# Edits to a minibinder against heat shock protein 70

The target was heat shock protein 70.

Target sequence: MTKTSKSPAIGIDLGTTYSCVGVFQHGKVEIIANDQGNRTTPSYVAFTDTERLVGDPAKNQAALNPSNTVFDAKRLIGRKFNDPTVQSDMKHWPFKVAQVDGRPKIKAEYKGEQRMFAPEEISSMVLTKMKETAEAYLGQSVREAVITVPAYFNDAQ

Starting binder: QSDLPEEIRQALVKALLKAFEEDVPLSDEDAEAISRLFVENTGGIAYIVNKDDPNGPAKIIRPKQ

Folding the sequences together gives this model.
């Protein structure tokens, strides 16, 4: 038995390449389409002279802004900069990855300034976009989000 | 302050499994780091759930103030 009339809950699957969001309303879950009609949203963040773009808008301008359009950030999370997988992946990305304290950081120019972002920060921006997508669909604020992650939950303890 | 009912949480996880895409694993620490930034940026509450254990426990991340 559930009572959700005050604050609809959402679920977000944060994927390496694409993310999706479901909303719980009227006793059921619906996986919603974004404003492009897609049930998945690119896990992309782009930085421009004037703004930050997330999702479809970021991907749609990638060809014109390749060095400041970030994707695959999840592949960097928890990795050392010198990890062979990181070094191999960097050869295929148009954005720059630098080493800070042995960890990869993503470099981008944002509003005329060189910035460095932790991969976790990039992925968090995608999560926020998914919440905003759900709020637009619902027409109201969302306070509670279920975030699904792969495999490693609880194995350390 | 009451937590999200378990049956709603499980329903959300199960629906997301149908949209499942093969994906890069994350440790508990890494999932918490991303979720904490999300909570800080939005003021909401995050429930971290393992895709492979959809009926299992959630780790709850709340705003600090």
């Amino acid at each position: 038995m559930t009572k959700t009339s005050k604050s609809p809950a959402i679920g977000i699957d944060l994927g390496t390449t694409y993310s999706c969001v479901g909303v719980f309303q009227h006793g059921k879950v619906e996986i919603i389409a974004n404003d492009q009609g897609n049930r998945t949203t690119p896990s992309y963040v782009a930085f421009t002279d004037t703004e930050r773009l997330v999702g479809d808008p970021a991907k749609n301008q990638a060809a014109l802004n390749p060095s400041n359009t970030v994707f695959d950030a999840k592949r960097l999370i928890g990795r050392k900069f010198n990890d062979p997988t990181v070094q191999s992946d960097m050869k295929h990305w148009p954005f720059k990855v630098a080493q800070v304290d042995g960890r990869p950081k993503i470099k981008a120019e944002y509003k005329g300034e060189q910035r460095m972002f932790a991969p976790e920060e990039i992925s968090s921006m995608v999560l926020t976009k998914m919440k905003e997508t759900a709020e637009a669909y619902l027409g109201q604020s969302v306070r509670e989000a279920v975030i699904t992650v792969p495999a490693y939950f609880n194995d350390a303890q | 302050q009451s937590d999200l009912p378990e049956e709603i949480r499980q329903a959300l996880v199960k629906a997301l499994l149908k949209a499942f895409e093969e994906d890069v694993p994350l440790s508990d620490e890494d999932a918490e780091a991303i979720s904490r930034l999300f909570v800080e940026n939005t003021g909401g509450i995050a429930y971290i759930v393992n895709k492979d254990d959809p009926n299992g426990p959630a780790k709850i991340i709340r705003p600090k103030q």

All structures and binding effects described here come from computation rather than measurement.

## Val24Lys

Binder Val24, in the loop between the two helices, rested against target Thr16 and made a backbone hydrogen bond to target Lys74. With lysine there, predicted binding was weaker, and the starting design remained the reference. Lys24 gave up both contacts and lay against target Arg75, close to Arg79, a basic patch that probably repelled it.

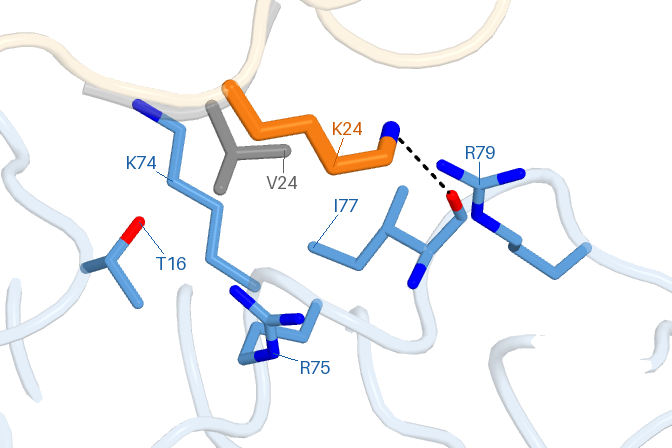
Val24Lys near target Thr16, Lys74, Arg75 and Arg79, with the old side chain gray, the new one orange and target residues blue. These views use one predicted model apiece and draw its polar contacts as dashes; the description keeps to bonds found in a majority of the models.

## Glu21Gln

Binder Glu21, in the same loop, had no consistent contact with the target. Glutamine was predicted to be neutral and was not kept. It only grazed target Tyr18, so the charge here seemed to matter little.

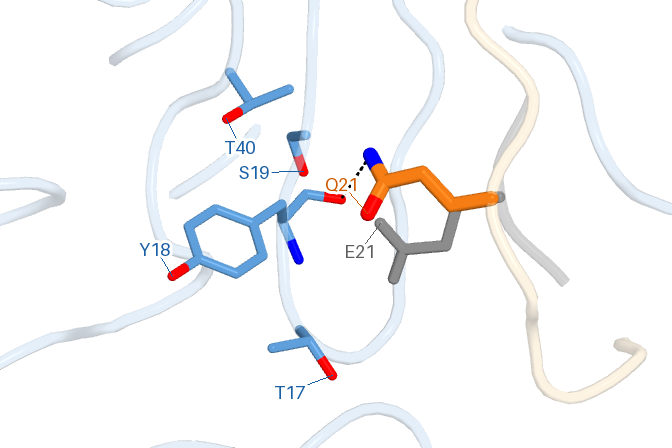
Glu21Gln beside target Thr17, Tyr18, Ser19 and Thr40.

## Ile8Phe + Asn41Asp + Asp52Ala

In the binder's first helix, Ile8 leaned on target Phe24; Asn41, in the second, brushed target Ser124 and Thr128, and loop residue Asp52 brushed target Ala151. This variant was predicted to be strongly deleterious. The new side chains kept much the same partners, while binder Leu4 lost target Glu144. These small shifts did not explain so large a drop.

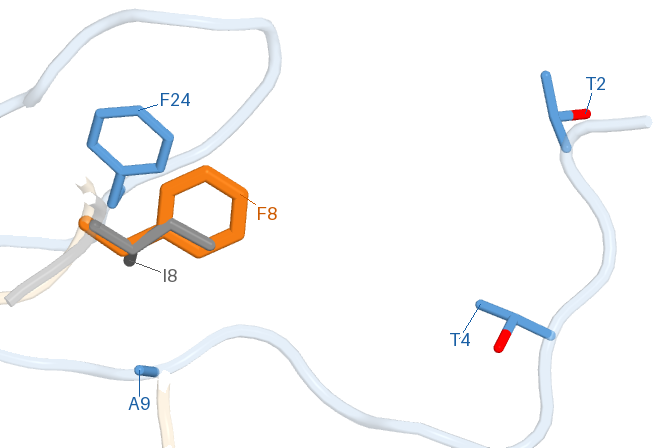
Ile8Phe with target Ala9 and Phe24.

## Glu7Lys + Val13Phe + Asp23Asn

Binder Glu7 had no lasting contact, and Val13, also in the first helix, touched target Thr148. Binder Asp23, in the loop, formed a salt bridge with target Lys74 and hydrogen bonds to target Thr16. Predicted binding weakened. Lys7 stayed free and Phe13 kept Thr148, but Asn23 exchanged the old network for hydrogen bonds to target Asp13 and Lys74. Losing the salt bridge was a plausible cause, though not an isolated one.

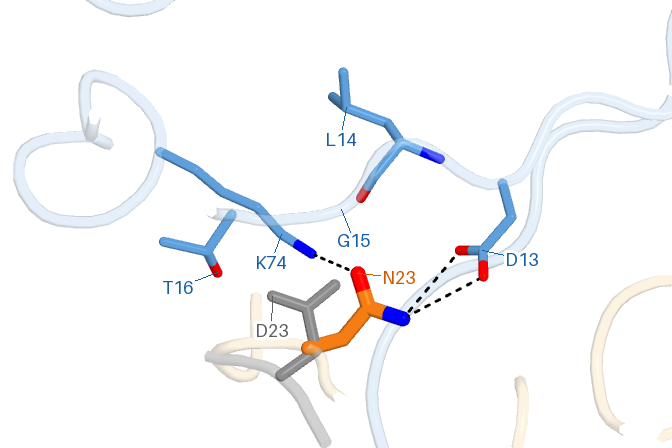
Asp23Asn among target Asp13, Gly15, Thr16 and Lys74.

## Ala19Gln

At the end of the binder's first helix, Ala19 only just reached target Cys20. Glutamine gave stronger predicted binding, and this variant became the reference. Gln19 packed against Cys20, suggesting that the longer side chain filled space alanine had left open.

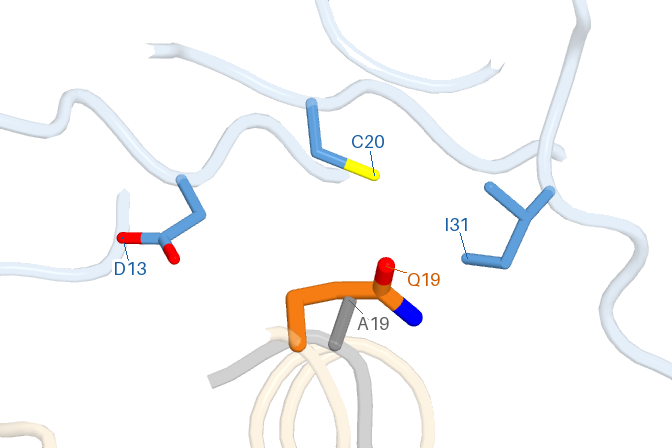
Ala19Gln next to target Asp13, Cys20 and Ile31.

## Leu17Val + Ser35Thr + Asp52Asn

Binder Leu17, in the first helix, and Asp52 had no persistent contacts in the reference, while Ser35, in the second helix, skimmed target Ile147. Together the edits were predicted to be beneficial, and all three joined Gln19 in the new reference. Val17 stayed clear, Thr35 still skimmed Ile147, Asn52 grazed target Pro150, and binder Leu16 gained target Val21. The first helix may have seated better, but no single edit could be credited.

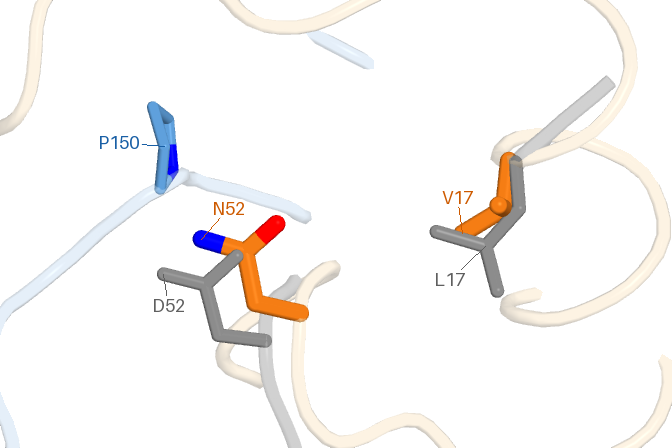
Asp52Asn and Leu17Val, with target Pro150.

## Asp30Asn

Binder Asp30, in the second helix, lay on target Ile77 near the like charge of target Glu120. The amide left predicted binding essentially unchanged, so aspartate stayed. Asn30 kept Ile77 and removed the charge pairing, which had apparently cost little.

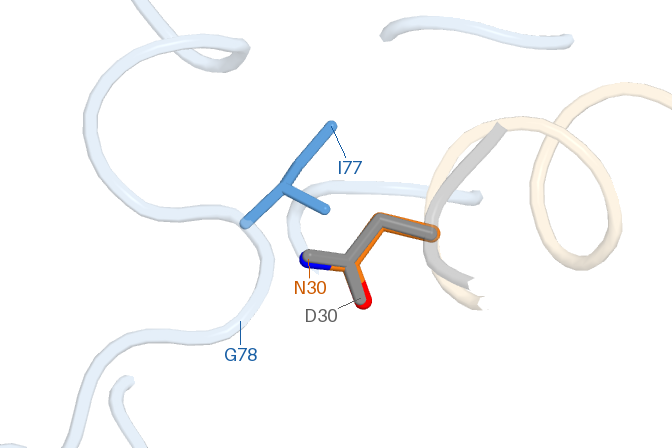
Asp30Asn beside target Ile77 and Gly78.

## Phe20Ile + Ala46Trp + Ile48Phe

Binder Phe20, just past the first helix, covered target Asp13, Tyr18, Ser19, Cys20 and Thr40. On the binder's strand, Ala46 lightly touched target Ala145 and Ile147, and Ile48 target Ile147 and Val149. Predicted binding was much weaker. Ile20 lost only Thr40, Phe48 grazed Ile147, and Trp46 pressed on target Ile12, Ala145 and Ile147. Binder Phe38 lost Ala145 and binder Leu12 lost target Val146, so added bulk on the strand may have displaced neighboring packing.

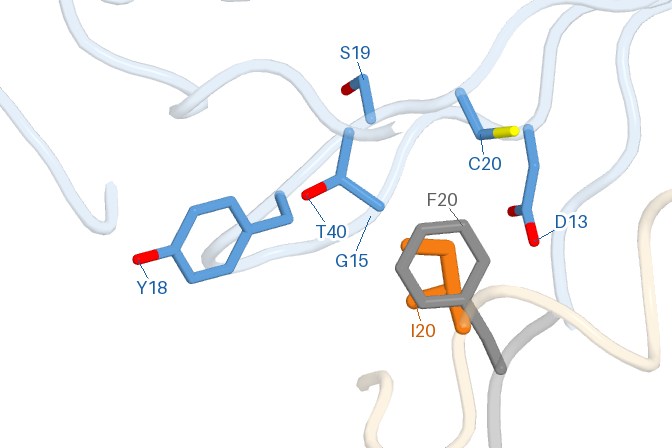
Phe20Ile over target Asp13, Tyr18, Ser19, Cys20 and Thr40.

## Ser2Ala + Val13Glu + Leu26Gln

Near the binder's N-terminus, Ser2 brushed target Glu144, and binder Val13 touched target Thr148. Binder Leu26, in the loop, nestled against target Lys74, Ile77 and Val149, with backbone hydrogen bonds to Pro150 and Tyr152. The combination was predicted to be deleterious. Ala2 made no contact and Glu13 kept Thr148, whereas Gln26 hydrogen-bonded to the Lys74 backbone but lost Ile77, Val149 and Tyr152. A polar group probably suited that greasy patch poorly, though Glu13 may have contributed.

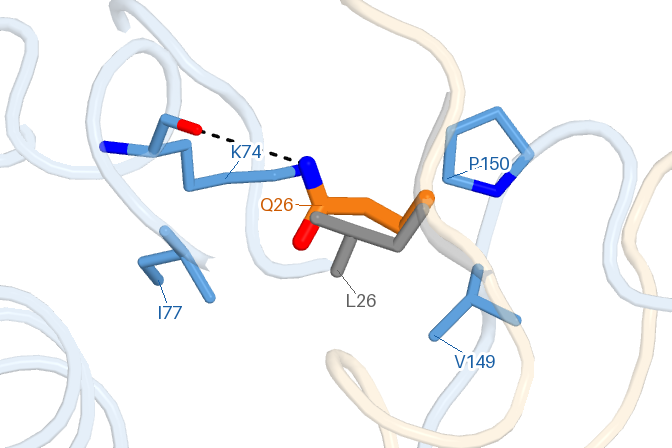
Leu26Gln among target Lys74, Ile77, Val149 and Pro150.

## Leu16Val + Phe20Val + Ala46Ser

Binder Leu16, in the first helix, sat on target Gly11, Ile12, Asp13, Cys20 and Val21; binder Phe20 covered the patch around target Tyr18, and binder Ala46 skimmed target Ala145 and Ile147. The predicted effect was neutral, and the reference stood. Val16 lost Ile12, Val20 held only Tyr18, and Ser46 behaved like alanine. The ring at position 20 thus seemed dispensable, although binder Val17 gained target Thr148 and may have compensated.

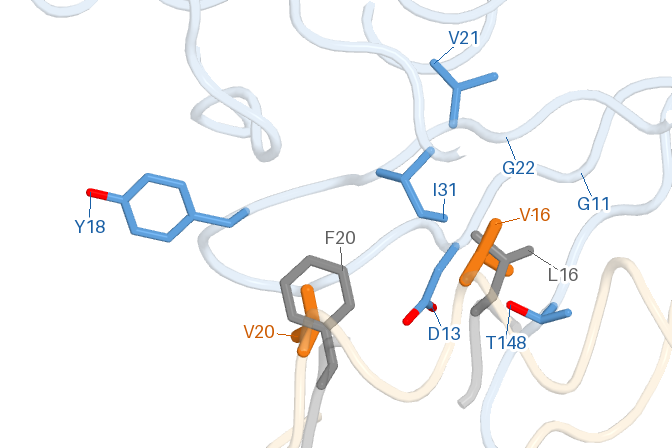
Leu16Val and Phe20Val near target Gly11, Asp13, Tyr18 and Val21.

## Ala11Leu + Ala46Leu + Lys51Met

Binder Ala11, in the first helix, touched target Phe24, and binder Ala46 lay beside target Ala145 and Ile147. Just beyond the strand, binder Lys51 formed a salt bridge with target Asp13 and packed along target Val149 and Pro150. Predicted binding fell sharply. Both leucines packed on the old partners, and Met51 added target Thr148 but could not pair with Asp13. The missing charge, crowding at position 46, or both could have been responsible.

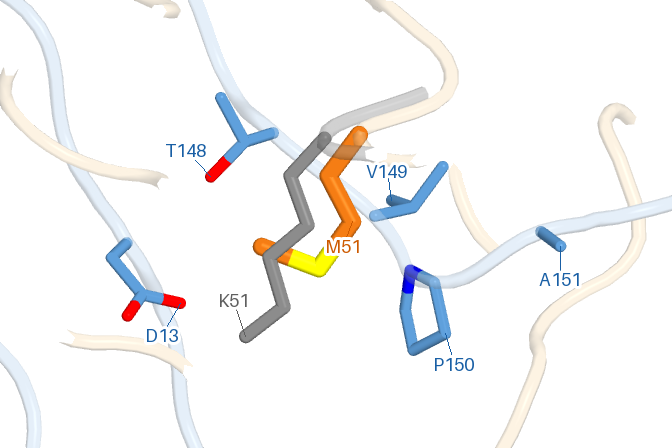
Lys51Met with target Asp13, Thr148, Val149 and Pro150.

## Arg9Glu

Binder Arg9, in the first helix, lay against target Val146. Reversing its charge was predicted to be deleterious. Glu9 still reached Val146, but binder Leu4 lost target Ala9, and binder Leu16 lost target Cys20 and Val21. The acid seemed to unsettle the helix's seating, for reasons the contacts did not reveal.

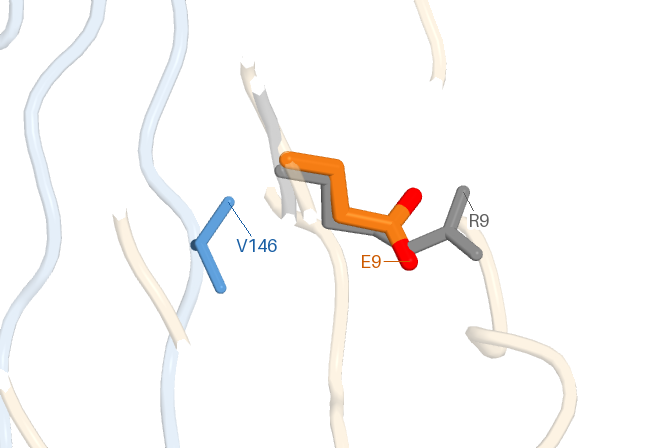
Arg9Glu against target Val146.

## Asn41Glu

Binder Asn41 made only glancing contact with target Ser124. Predicted binding was about the same with glutamate, which was not adopted. Glu41 grazed target Thr128 instead, as one might expect at a tolerant edge of the interface.

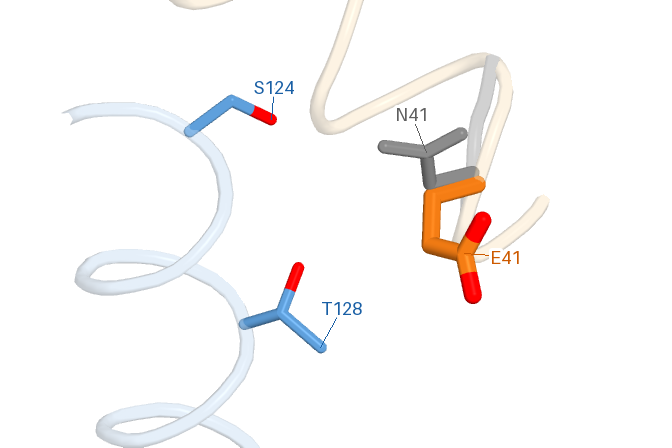
Asn41Glu near target Ser124 and Thr128.

## Ser2Ala + Arg9Leu + Ala31Val

Binder Ser2 brushed target Glu144, binder Arg9 lay on target Val146, and binder Ala31, in the second helix, just reached target Val149. This set was predicted to be neutral and was left behind. Ala2 still brushed Glu144 and Val31 packed on Val149, but Leu9 scarcely met Val146, and binder Leu12 lost target Gly11 and Val23. Gains and losses may have cancelled; a positive charge at position 9 did not appear essential.

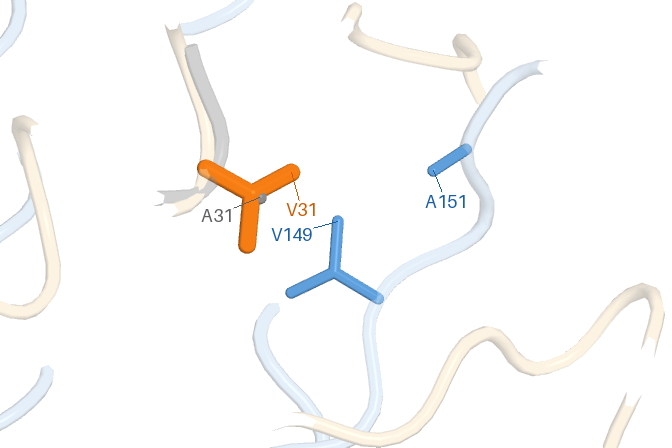
Ala31Val beside target Val149 and Ala151.

## Arg9Tyr + Tyr47Leu + Lys51Leu

Binder Arg9 and the strand residue Tyr47 both touched target Val146; Tyr47 also packed against and hydrogen-bonded to target Glu144, while binder Lys51 paired with target Asp13. The variant showed far weaker predicted binding. Tyr9 kept Val146 and the backbone strand pairing survived, but Leu47 lost Glu144 and Leu51 lost Asp13. Removing two polar anchors together was the likely cost.

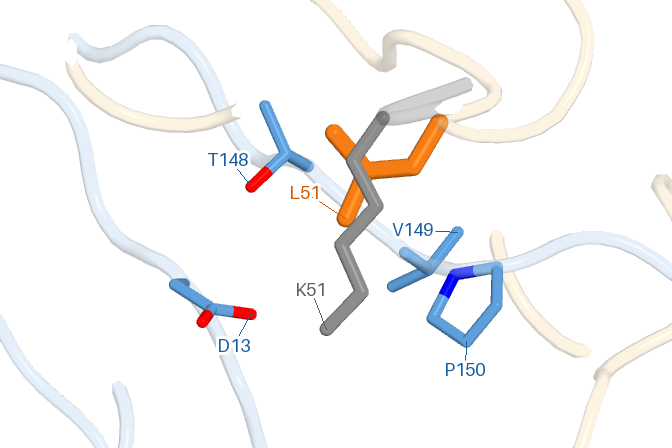
Lys51Leu with target Asp13, Thr148, Val149 and Pro150.

## Asp23Ser + Ile45Val + Lys51Phe

Binder Asp23 and Lys51 held the salt bridges to target Lys74 and Asp13, respectively, and binder Ile45 paired its backbone with target Arg143 and Ala145. Predicted binding was weaker after these edits. Val45 preserved the pairing, Ser23 retained only a hydrogen bond to Lys74, and Phe51 kept target Val149 and Pro150 but not Asp13. Once more, the lost charge pairs offered the simplest explanation.

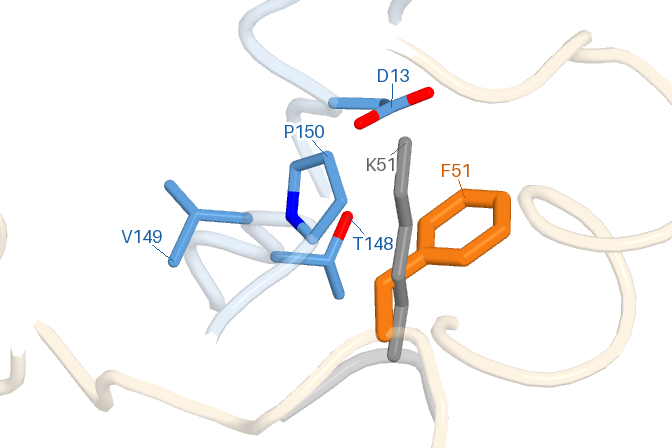
Lys51Phe near target Asp13, Val149 and Pro150.

## Ala11Lys + Leu12Glu + Ala46Arg

Binder Ala11 touched target Phe24, and binder Ala46 skimmed target Ala145 and Ile147. Binder Leu12 was embedded among target Ala9, Ile10, Gly11, Val23, Phe24, Val29 and Val146. These edits were predicted to be severely deleterious. The variant could not be placed on the target with confidence, so its contacts were unknown. Three charges on hydrophobic surfaces, especially an acid in Leu12's pocket, were probably too costly to bury.

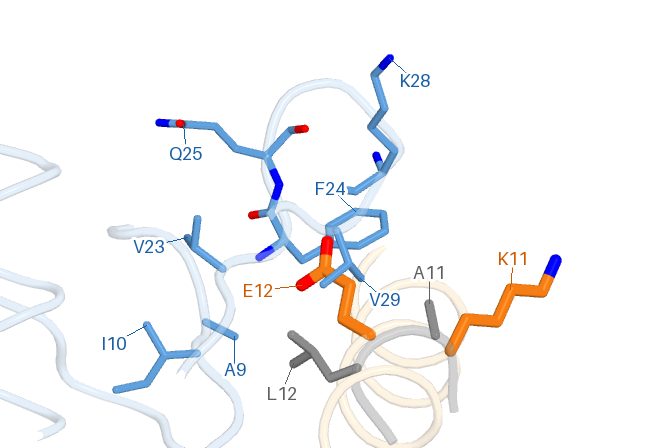
Leu12Glu and Ala11Lys laid onto the reference's pose, near target Ala9, Ile10, Val23, Phe24 and Val29.

## What this target wants from a binder

The best design carried Leu17Val + Ala19Gln + Ser35Thr + Asp52Asn. Its predicted binding was much stronger than the starting design's, and its interface was modelled with confidence.

Final binder: QSDLPEEIRQALVKALVKQFEEDVPLSDEDAEAITRLFVENTGGIAYIVNKNDPNGPAKIIRPKQ

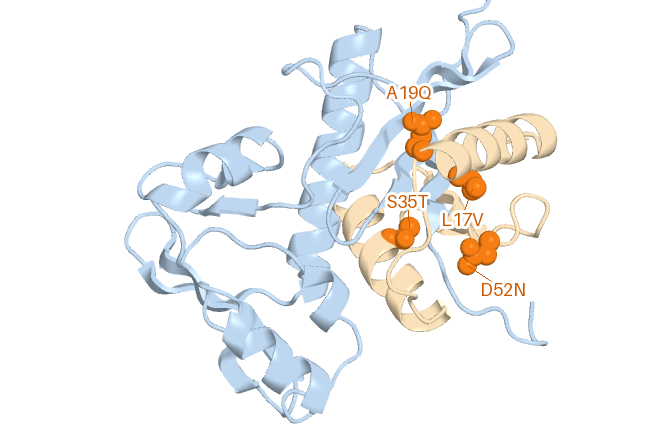
The final complex, with the target pale blue, the binder pale orange and side chains that differ from the start as orange spheres.

The predictions favored a binder whose strand, through residues 45, 47, 49 and 51, paired with the backbone of target Arg143 to Val149, supported by hydrophobic packing from both helices. Binder Leu12 and Leu16 filled the surface around target Gly11, and binder Leu26 met target Ile77 and Val149. Binder Ile34, Leu37 and Phe38, never edited, lay along the target helix from Glu120 to Lys131. Glutamine at binder position 19, against target Cys20 and Ile31, was the one individually isolated gain.

The favored polar anchors were binder Asp23 for target Lys74 and Thr16, binder Lys51 for target Asp13, and binder Tyr47 for target Glu144. Every variant replacing one had weaker predicted binding, though always alongside other edits. Binder positions 21, 30 and 41 tolerated the polar swaps tested singly, and position 20 accepted valine in combination.

The predictions argued against lysine at binder position 24 and glutamate at 9. Less directly, they disfavored polar or charged groups at 12 and 26, and bulk at 46, where only alanine and serine were tolerated.